A largely helical surface rich in alanine, leucine and methionine offers few polar anchors, so a binder has to fit it by shape while satisfying the charged groups and backbone atoms around it. This was the problem posed by an OsmC-like protein from Bacillales, the target of a 113-residue nanobody. All structures and effects on binding described here were computed predictions, and none was measured.

Target sequence (possibly a single domain): MAHLKTVWNGSTKGNGTITGDKMDTPIAIPTVSGGSGDGANPTDLLAASAASCYAMTLIALTAARNLPVIGLVMTTEAVNSKDKGLKIIHYPEVSLPESATEEEIKFVERAFNTADMGCHIGNLLKRADAEIKIEGKISLE

Starting nanobody: QVQLQESGGGLVQPGGSLRLSCAASGTFDGFNAMGWYRQAPGKERELVASIINDDVIDYAESVEGRFTISRDNVKNTLYLQMNSLKPEDTAMYYCRDIFTNSWGQGTQVTVSS

Predicted starting complex, target first:
Amino acid sequence: MAHLKTVWNGSTKGNGTITGDKMDTPIAIPTVSGGSGDGANPTDLLAASAASCYAMTLIALTAARNLPVIGLVMTTEAVNSKDKGLKIIHYPEVSLPESATEEEIKFVERAFNTADMGCHIGNLLKRADAEIKIEGKISLE
Amino acid sequence: QVQLQESGGGLVQPGGSLRLSCAASGTFDGFNAMGWYRQAPGKERELVASIINDDVIDYAESVEGRFTISRDNVKNTLYLQMNSLKPEDTAMYYCRDIFTNSWGQGTQVTVSS
């Protein structure tokens, strides 16, 4: 169960926090909307939620097959506009050892899409007409 | 800590069916990943099927179309429906919680005339 406390100090140019047992996140109204900009806005938080769900799903797929994943580095871009709604792009980069087999590499390539189909938070957002795109990359180390 | 207990194994003829169950202690709240694995004598343990958040299902090629993984989140129970069983399916079958790397004790499936 998520249990969060939101505290806000001041008016529209003020700042706040969202805290929980495993979370401590500053929040603020963005400067383009007249706020301080010294914290995450709602779109940042939605993108962070989608990113964490996607990353965990991708890692679970590889772990289920015992793939030799060295690591995952991912950036996520999100834009929320009145014309086009919410659009999210994940750029996952999975690192494998140079000894990785062709079969292991092909599985990771397929897993980029499979993780998108199975990301529960991403699927919730898609039901709300969000667009989610994956630009996956594999690095050999 | 999740505790897992498999049941439903047994002796069955080729072409027959079995349904394996894995009872999990604790809750499946939030993000979860579960799988069925098997180990034949003299072989390494291999993935049979995995299910992540009820949405992503991955089958080993050797069982695709014959086996179905499913989960009852109310009962905290993972299932493996095994149809059209072959002698090559003979193995000890294990339930796994992938994130905690927790395993059950296994249930034997033997497919023999």

Numbering ran sequentially along each chain and followed no antibody scheme. At the start, the nanobody's F31 (CDR1), I52 (CDR2), I98 and F99 (CDR3) lay along the target helix running from M56 to A64, while its V56 (CDR2) met target L61 and G118. Framework Y37 hydrogen-bonded to the backbone of target A64, and framework L47 and CDR2 residues D58 and Y59 gathered around target R65. Each variant was built on the best design so far, called the working design, and compared with it.

Incorporating F31N and I52F was predicted to leave affinity about the same. The smaller, polar N31 still touched target M56 but lost T57, while the ring of F52 covered target M56, T57 and A60 in place of A60 and L61. One change may have offset the other. The starting nanobody remained the working design.

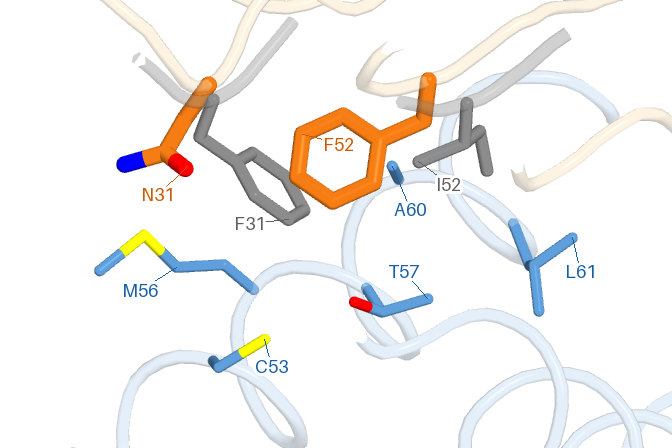
I52F and F31N near target M56, T57, A60 and L61, with old side chains in gray, new ones in orange and target residues in blue. Each close-up shows one of several predicted models, with close polar atoms joined by dashes; a bond that most other predictions lack is treated as absent in the text.

The D58G, R96Y and F99L variant was predicted to bind far less strongly, and no reliable complex was modelled. Glycine removed the carboxylate that had paired with target R65, and leucine replaced the ring resting on target A60. R96, in CDR3, had only grazed target A63 and A64. Losing the salt bridge was a plausible cause, though it was not tested alone.

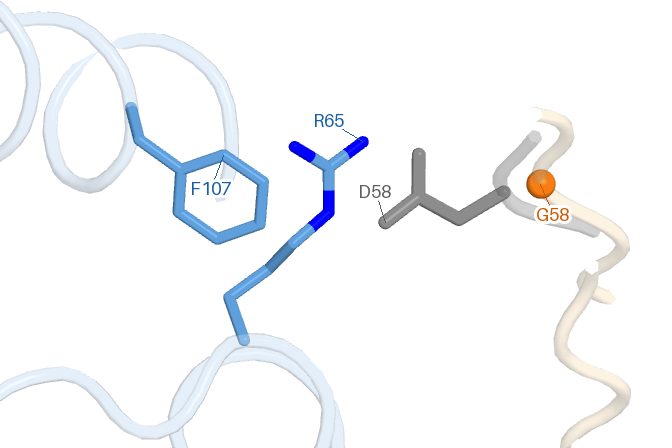
D58G beside target R65 and F107.

The pair G30I and Y59F was classed as affinity-enhancing in the prediction. I30 gave CDR1 a light touch on target H120, which glycine had not reached, and F59 kept the backbone hydrogen bond to target R65, which needed no side-chain hydroxyl. The nanobody's F31 left target T57 and gained C53, and its N53 formed hydrogen bonds to target T57 and the G118 backbone. The benefit may have come from this resettling of the loops. Both substitutions entered the working design.

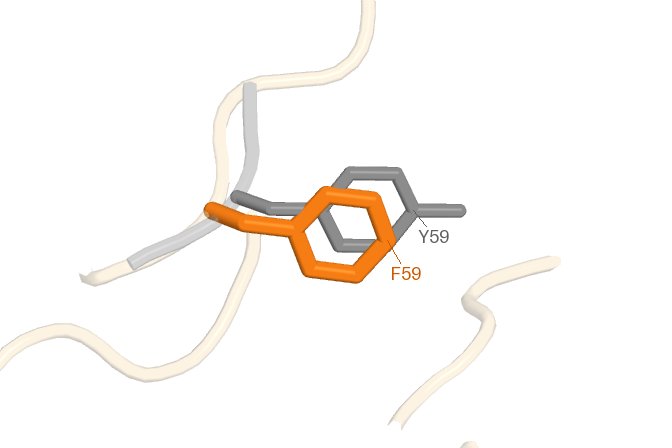
Y59F, with no target residue close enough to be drawn.

Introducing I30L, S50N and R96S was expected to reduce affinity sharply. In the working design, I30 and S50 (CDR2) had brushed target H120 and A64 respectively, and R96 had hydrogen-bonded to the backbone of target A63. Serine was probably too short to make that bond, but without a dependable model the loss could not be assigned.

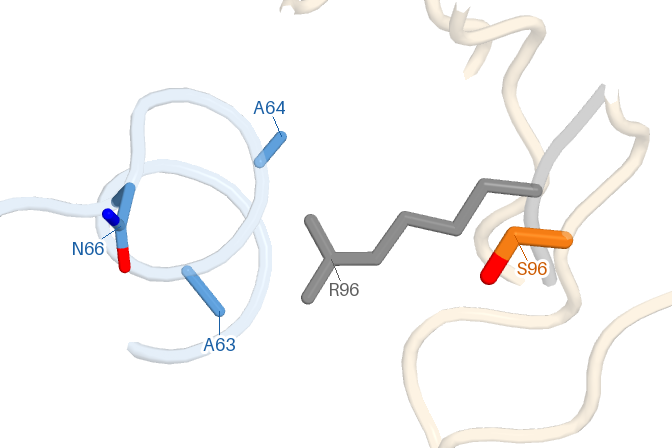
R96S near target A63, A64 and N66.

The variant carrying F31M, I52L and D58L was predicted to bind less strongly. M31 reached target M56 as well as C53, and L52 stayed on target A60 and L61. L58 gave up the salt bridge with target R65 to lie against L61 and F107. The added nonpolar contact apparently did not repay the lost charge pair, although the other substitutions may also have cost something.

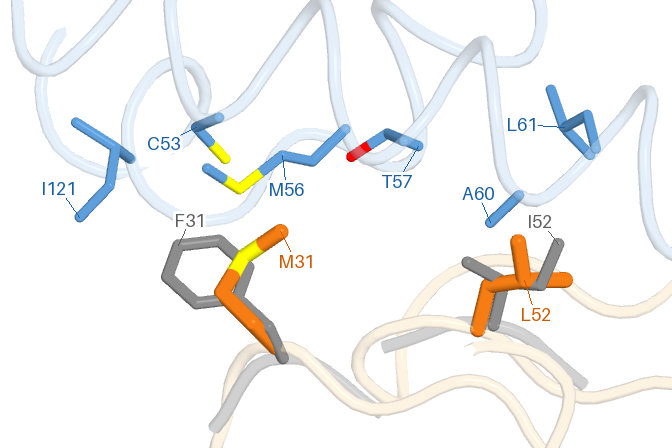
I52L and F31M among target C53, M56, T57, A60 and L61.

For F59Y, R96L and I98R, the computed classification was strongly affinity-reducing, with no credible pose. F59Y merely restored the original residue. Leucine at 96 could not donate the side-chain hydrogen bond to target A63, and R98 put a long, charged group where isoleucine had covered target A63 and A64. Those alanine methyl groups would offer a charge little compensation for shedding its water.

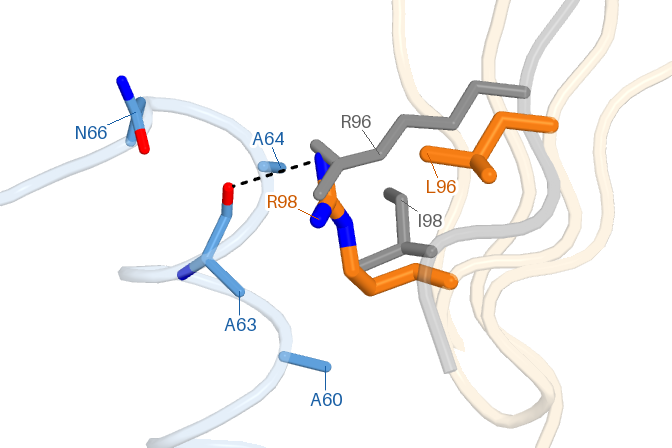
I98R and R96L near target A60, A63 and A64.

Making F31I, V56A and I98V was predicted to boost affinity. All three side chains became smaller while staying nonpolar. I31 moved from target C53 to M56, the nanobody's A56 kept target T114 but released G118, and V98 still covered target A63 and A64. Elsewhere, I52 gained target T57 and D58 added a salt bridge with target R110, while N53 lost its bond to target T57. Less bulk may have let the nanobody seat differently. This became the working design.

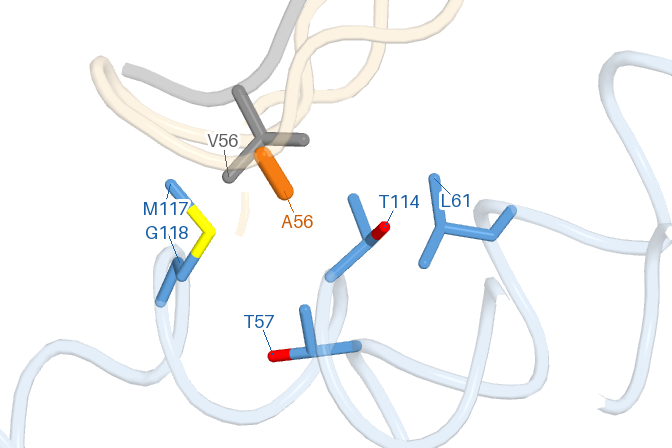
V56A near target L61, T114 and G118.

The A56I, I57L and V98I variant was expected to bind about as strongly. I56 reached target G118 as well as T114, L57 lost the faint CDR2 contact with target T114, and I98 covered the same alanines as valine. The nanobody's I31 gained target C53 and its N53 bonded to target T57 again, but I52 left that threonine and D58 lost target F107 and R110. Gains and losses seemed to cancel, and nothing was carried forward.

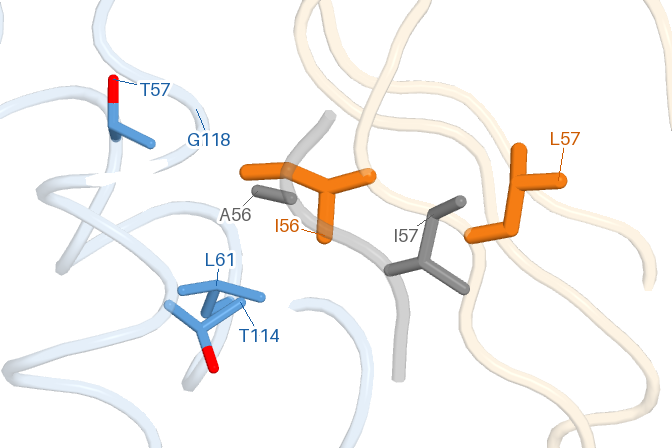
A56I and I57L near target L61, T114 and G118.

The combination A56T, I57L and R96A was computed to be affinity-reducing. The new threonine touched target G118 instead of T114, and neither L57 nor A96 held a steady contact. The nanobody's N53 gained hydrogen bonds to target T57 and H120, and its D55 also bonded to H120. These apparently did not make up for the other changes, which included I52 leaving target T57 and D58 losing target R110.

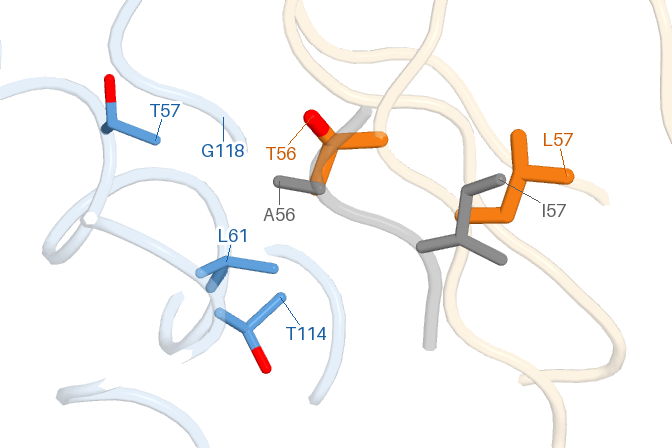
A56T and I57L beside target T57, T114 and G118.

Incorporating A33I, I57L and V98I was expected to lower affinity greatly, and the complex could not be placed with confidence. The last two substitutions had been tolerated alongside A56I, so suspicion fell on A33I in CDR1. Alanine there had just grazed target A60, and a branched side chain may have had no room.

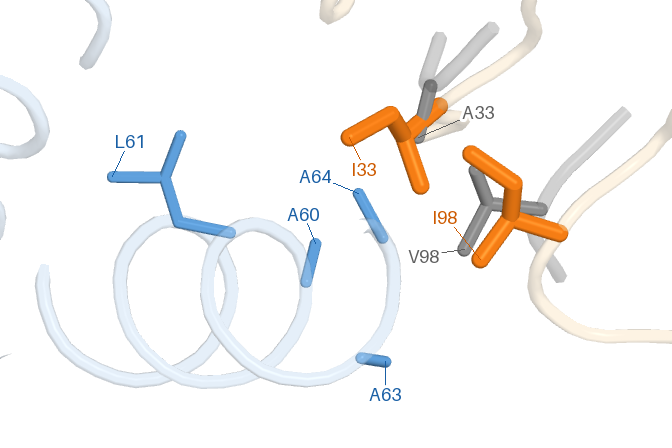
V98I and A33I near target A60, A63 and A64.

The I52M, A56Y and D58Y variant was computed to bind much less strongly, again without a trustworthy pose. Flexible methionine replaced the isoleucine on target T57, A60 and L61, and a large ring replaced the alanine against target T114. Tyrosine at 58 removed the charge that had paired with target R65 and R110. Either crowding or the loss of those salt bridges could have been responsible.

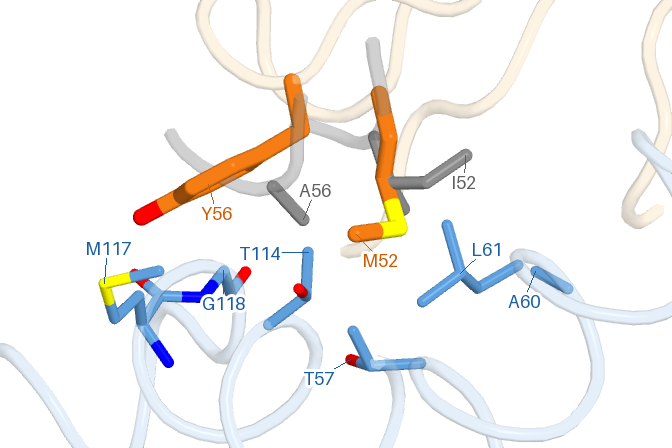
A56Y and I52M among target T57, A60, L61 and T114.

With F59W, R96G and V98F, the predicted class was strongly affinity-reducing. W59 kept the backbone bond to target R65, but G96 made no steady contact and F98 touched only A64 of the two target alanines. The nanobody's I31 left target M56 and its I52 left target T57. In CDR2, N53 traded its bond to target G118 for one to target T57, and D54 took up G118. A bulky ring at 98, or the missing arginine, may have shifted the nanobody along the helix.

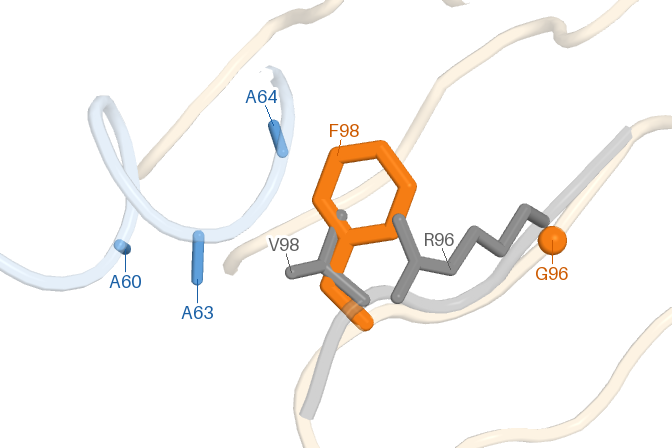
V98F and R96G near target A60, A63 and A64.

Combining I30R, I52K and R96L was predicted to cut affinity heavily, and no convincing complex emerged. I30 had by then settled against target H120 and I121, and I52 lay on target T57, A60 and L61. Both became long, positively charged residues, which would be costly to bury on these mostly nonpolar patches. The arginine at 96 was also removed.

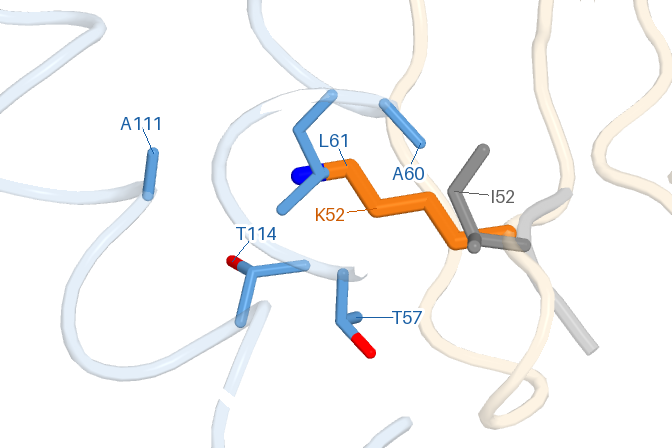
I52K laid onto the earlier design's pose, near target T57, A60 and L61.

The D55I, A56I and I57Q variant was predicted to bind more strongly. D55 had only skimmed target M117, G118 and N123, whereas I55 rested on G118 and H120. I56 spanned target L61, T114 and G118, and Q57 made no steady contact. The nanobody's I31 added target C53, and its N53 gained hydrogen bonds to target T57 and H120, while I52 left target T57 and D58 lost target R110. Glycine leaves a helix surface open, which likely suited the two isoleucines meeting over target G118. Since A56I had also appeared in a neutral variant, it could not take the credit alone. All three joined the working design.

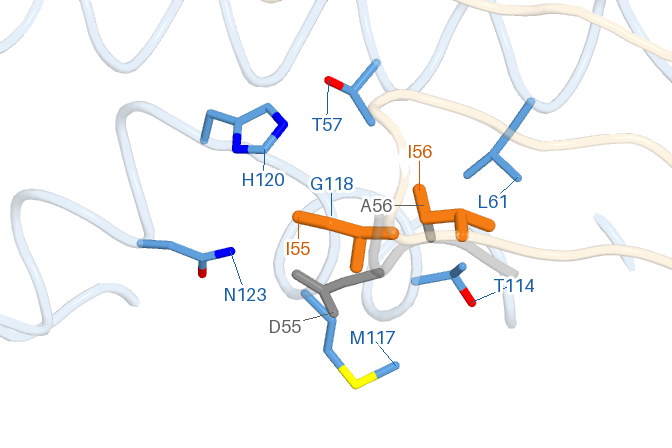
A56I and D55I around target L61, T114, G118 and H120.

The set F28I, F59Y and F99L was rated affinity-neutral by the prediction. Position 28 in CDR1 had no steady contact either way, Y59 kept the backbone bond to target R65, and L99 covered target A60 as phenylalanine had, though I56 slipped off target L61. A ring at 99 thus seemed dispensable here. The working design was kept.

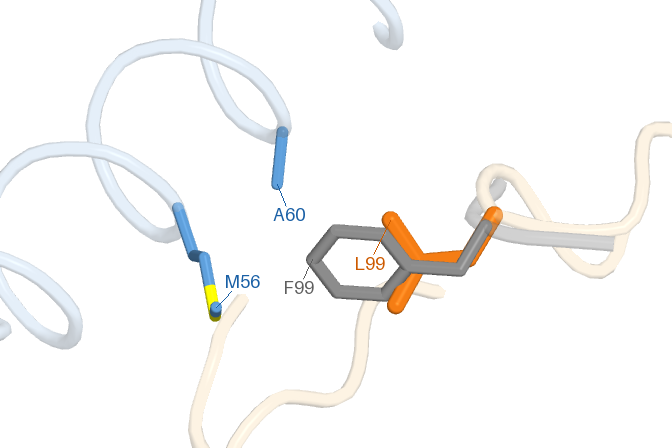
F99L beside target M56 and A60.

Introducing I52K, R96Y and F99V was expected to weaken binding severely, leaving no reliable pose. Lysine again brought a charge to the patch at target A60 and L61, tyrosine displaced the arginine bonded to the target A63 backbone, and valine shortened the side chain on target A60. Any of these could have contributed.

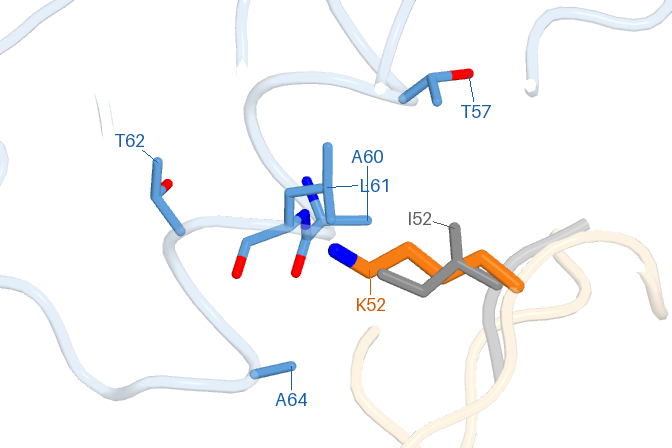
I52K laid onto the earlier design's pose, near target A60, L61 and A64.

The I31L, S50L and F59W variant was expected to bind less strongly. L31 kept target M56 but lost C53, L50 pressed on target A64 where serine had only brushed it, and W59 lost the backbone bond to target R65. Tryptophan had kept that bond in an earlier variant, so the extra bulk at 50 may have helped to push the partners apart.

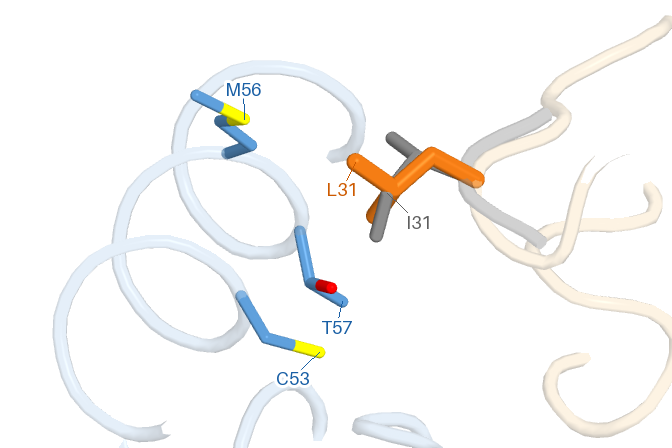
I31L near target C53, M56 and T57.

For I52L, I55A and R96I, the computed verdict was strongly affinity-reducing. L52 still covered target A60 and L61, but A55 no longer reached target G118 and H120, I96 lost the bond to target A63, and I56 came off target L61. The interface had apparently loosened at both CDR2 and CDR3.

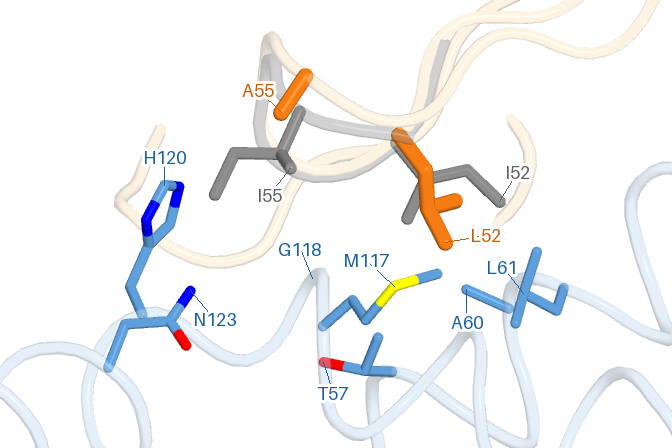
I52L and I55A near target A60, L61, G118 and H120.

The best design overall was the one completed by D55I, A56I and I57Q. Relative to the start it carried G30I, F31I, D55I, V56I, I57Q, Y59F and I98V. Its interface was modelled with confidence, and it was predicted to bind far better than the starting nanobody.

Final nanobody: QVQLQESGGGLVQPGGSLRLSCAASGTFDIINAMGWYRQAPGKERELVASIINDIIQDFAESVEGRFTISRDNVKNTLYLQMNSLKPEDTAMYYCRDVFTNSWGQGTQVTVSS

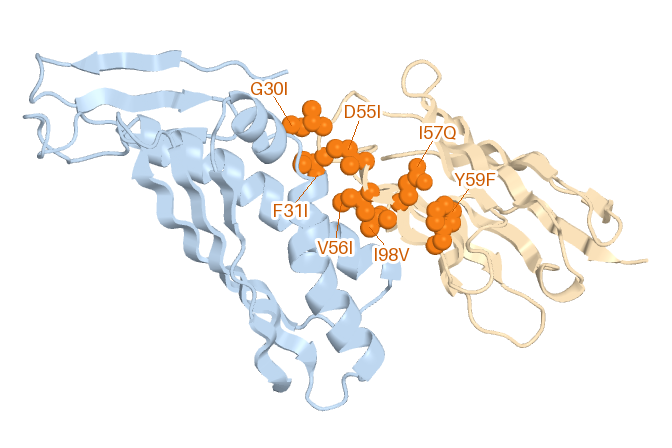
The whole final complex, with the target in pale blue, the nanobody in pale orange and side chains that differ from the start as orange spheres.

Because substitutions always came in groups, the preferences at single positions remained inferences. The predictions favored medium-sized nonpolar side chains over the target's helices and adjoining loop: isoleucine at nanobody position 30 against target H120 and I121, at 31 against C53 and M56, at 52 against A60 and L61, and at 55 and 56 around G118. Valine or isoleucine at 98 suited target A63 and A64, and phenylalanine or leucine at 99 suited target A60.

They also favored keeping the polar anchors: the nanobody's D58 and position 59 backbone on target R65, its N53 between target T57, G118 and H120, its Y37 on the target A64 backbone, and its R96 by target A63. Every variant that replaced D58 or R96 fared worse, although the sometimes faint contacts of R96 did not fully explain this. The changes to avoid, on these predictions, were removal of either residue, positive charge at 30, 52 or 98, added bulk at 33 or 50, and large rings at 56 or 98.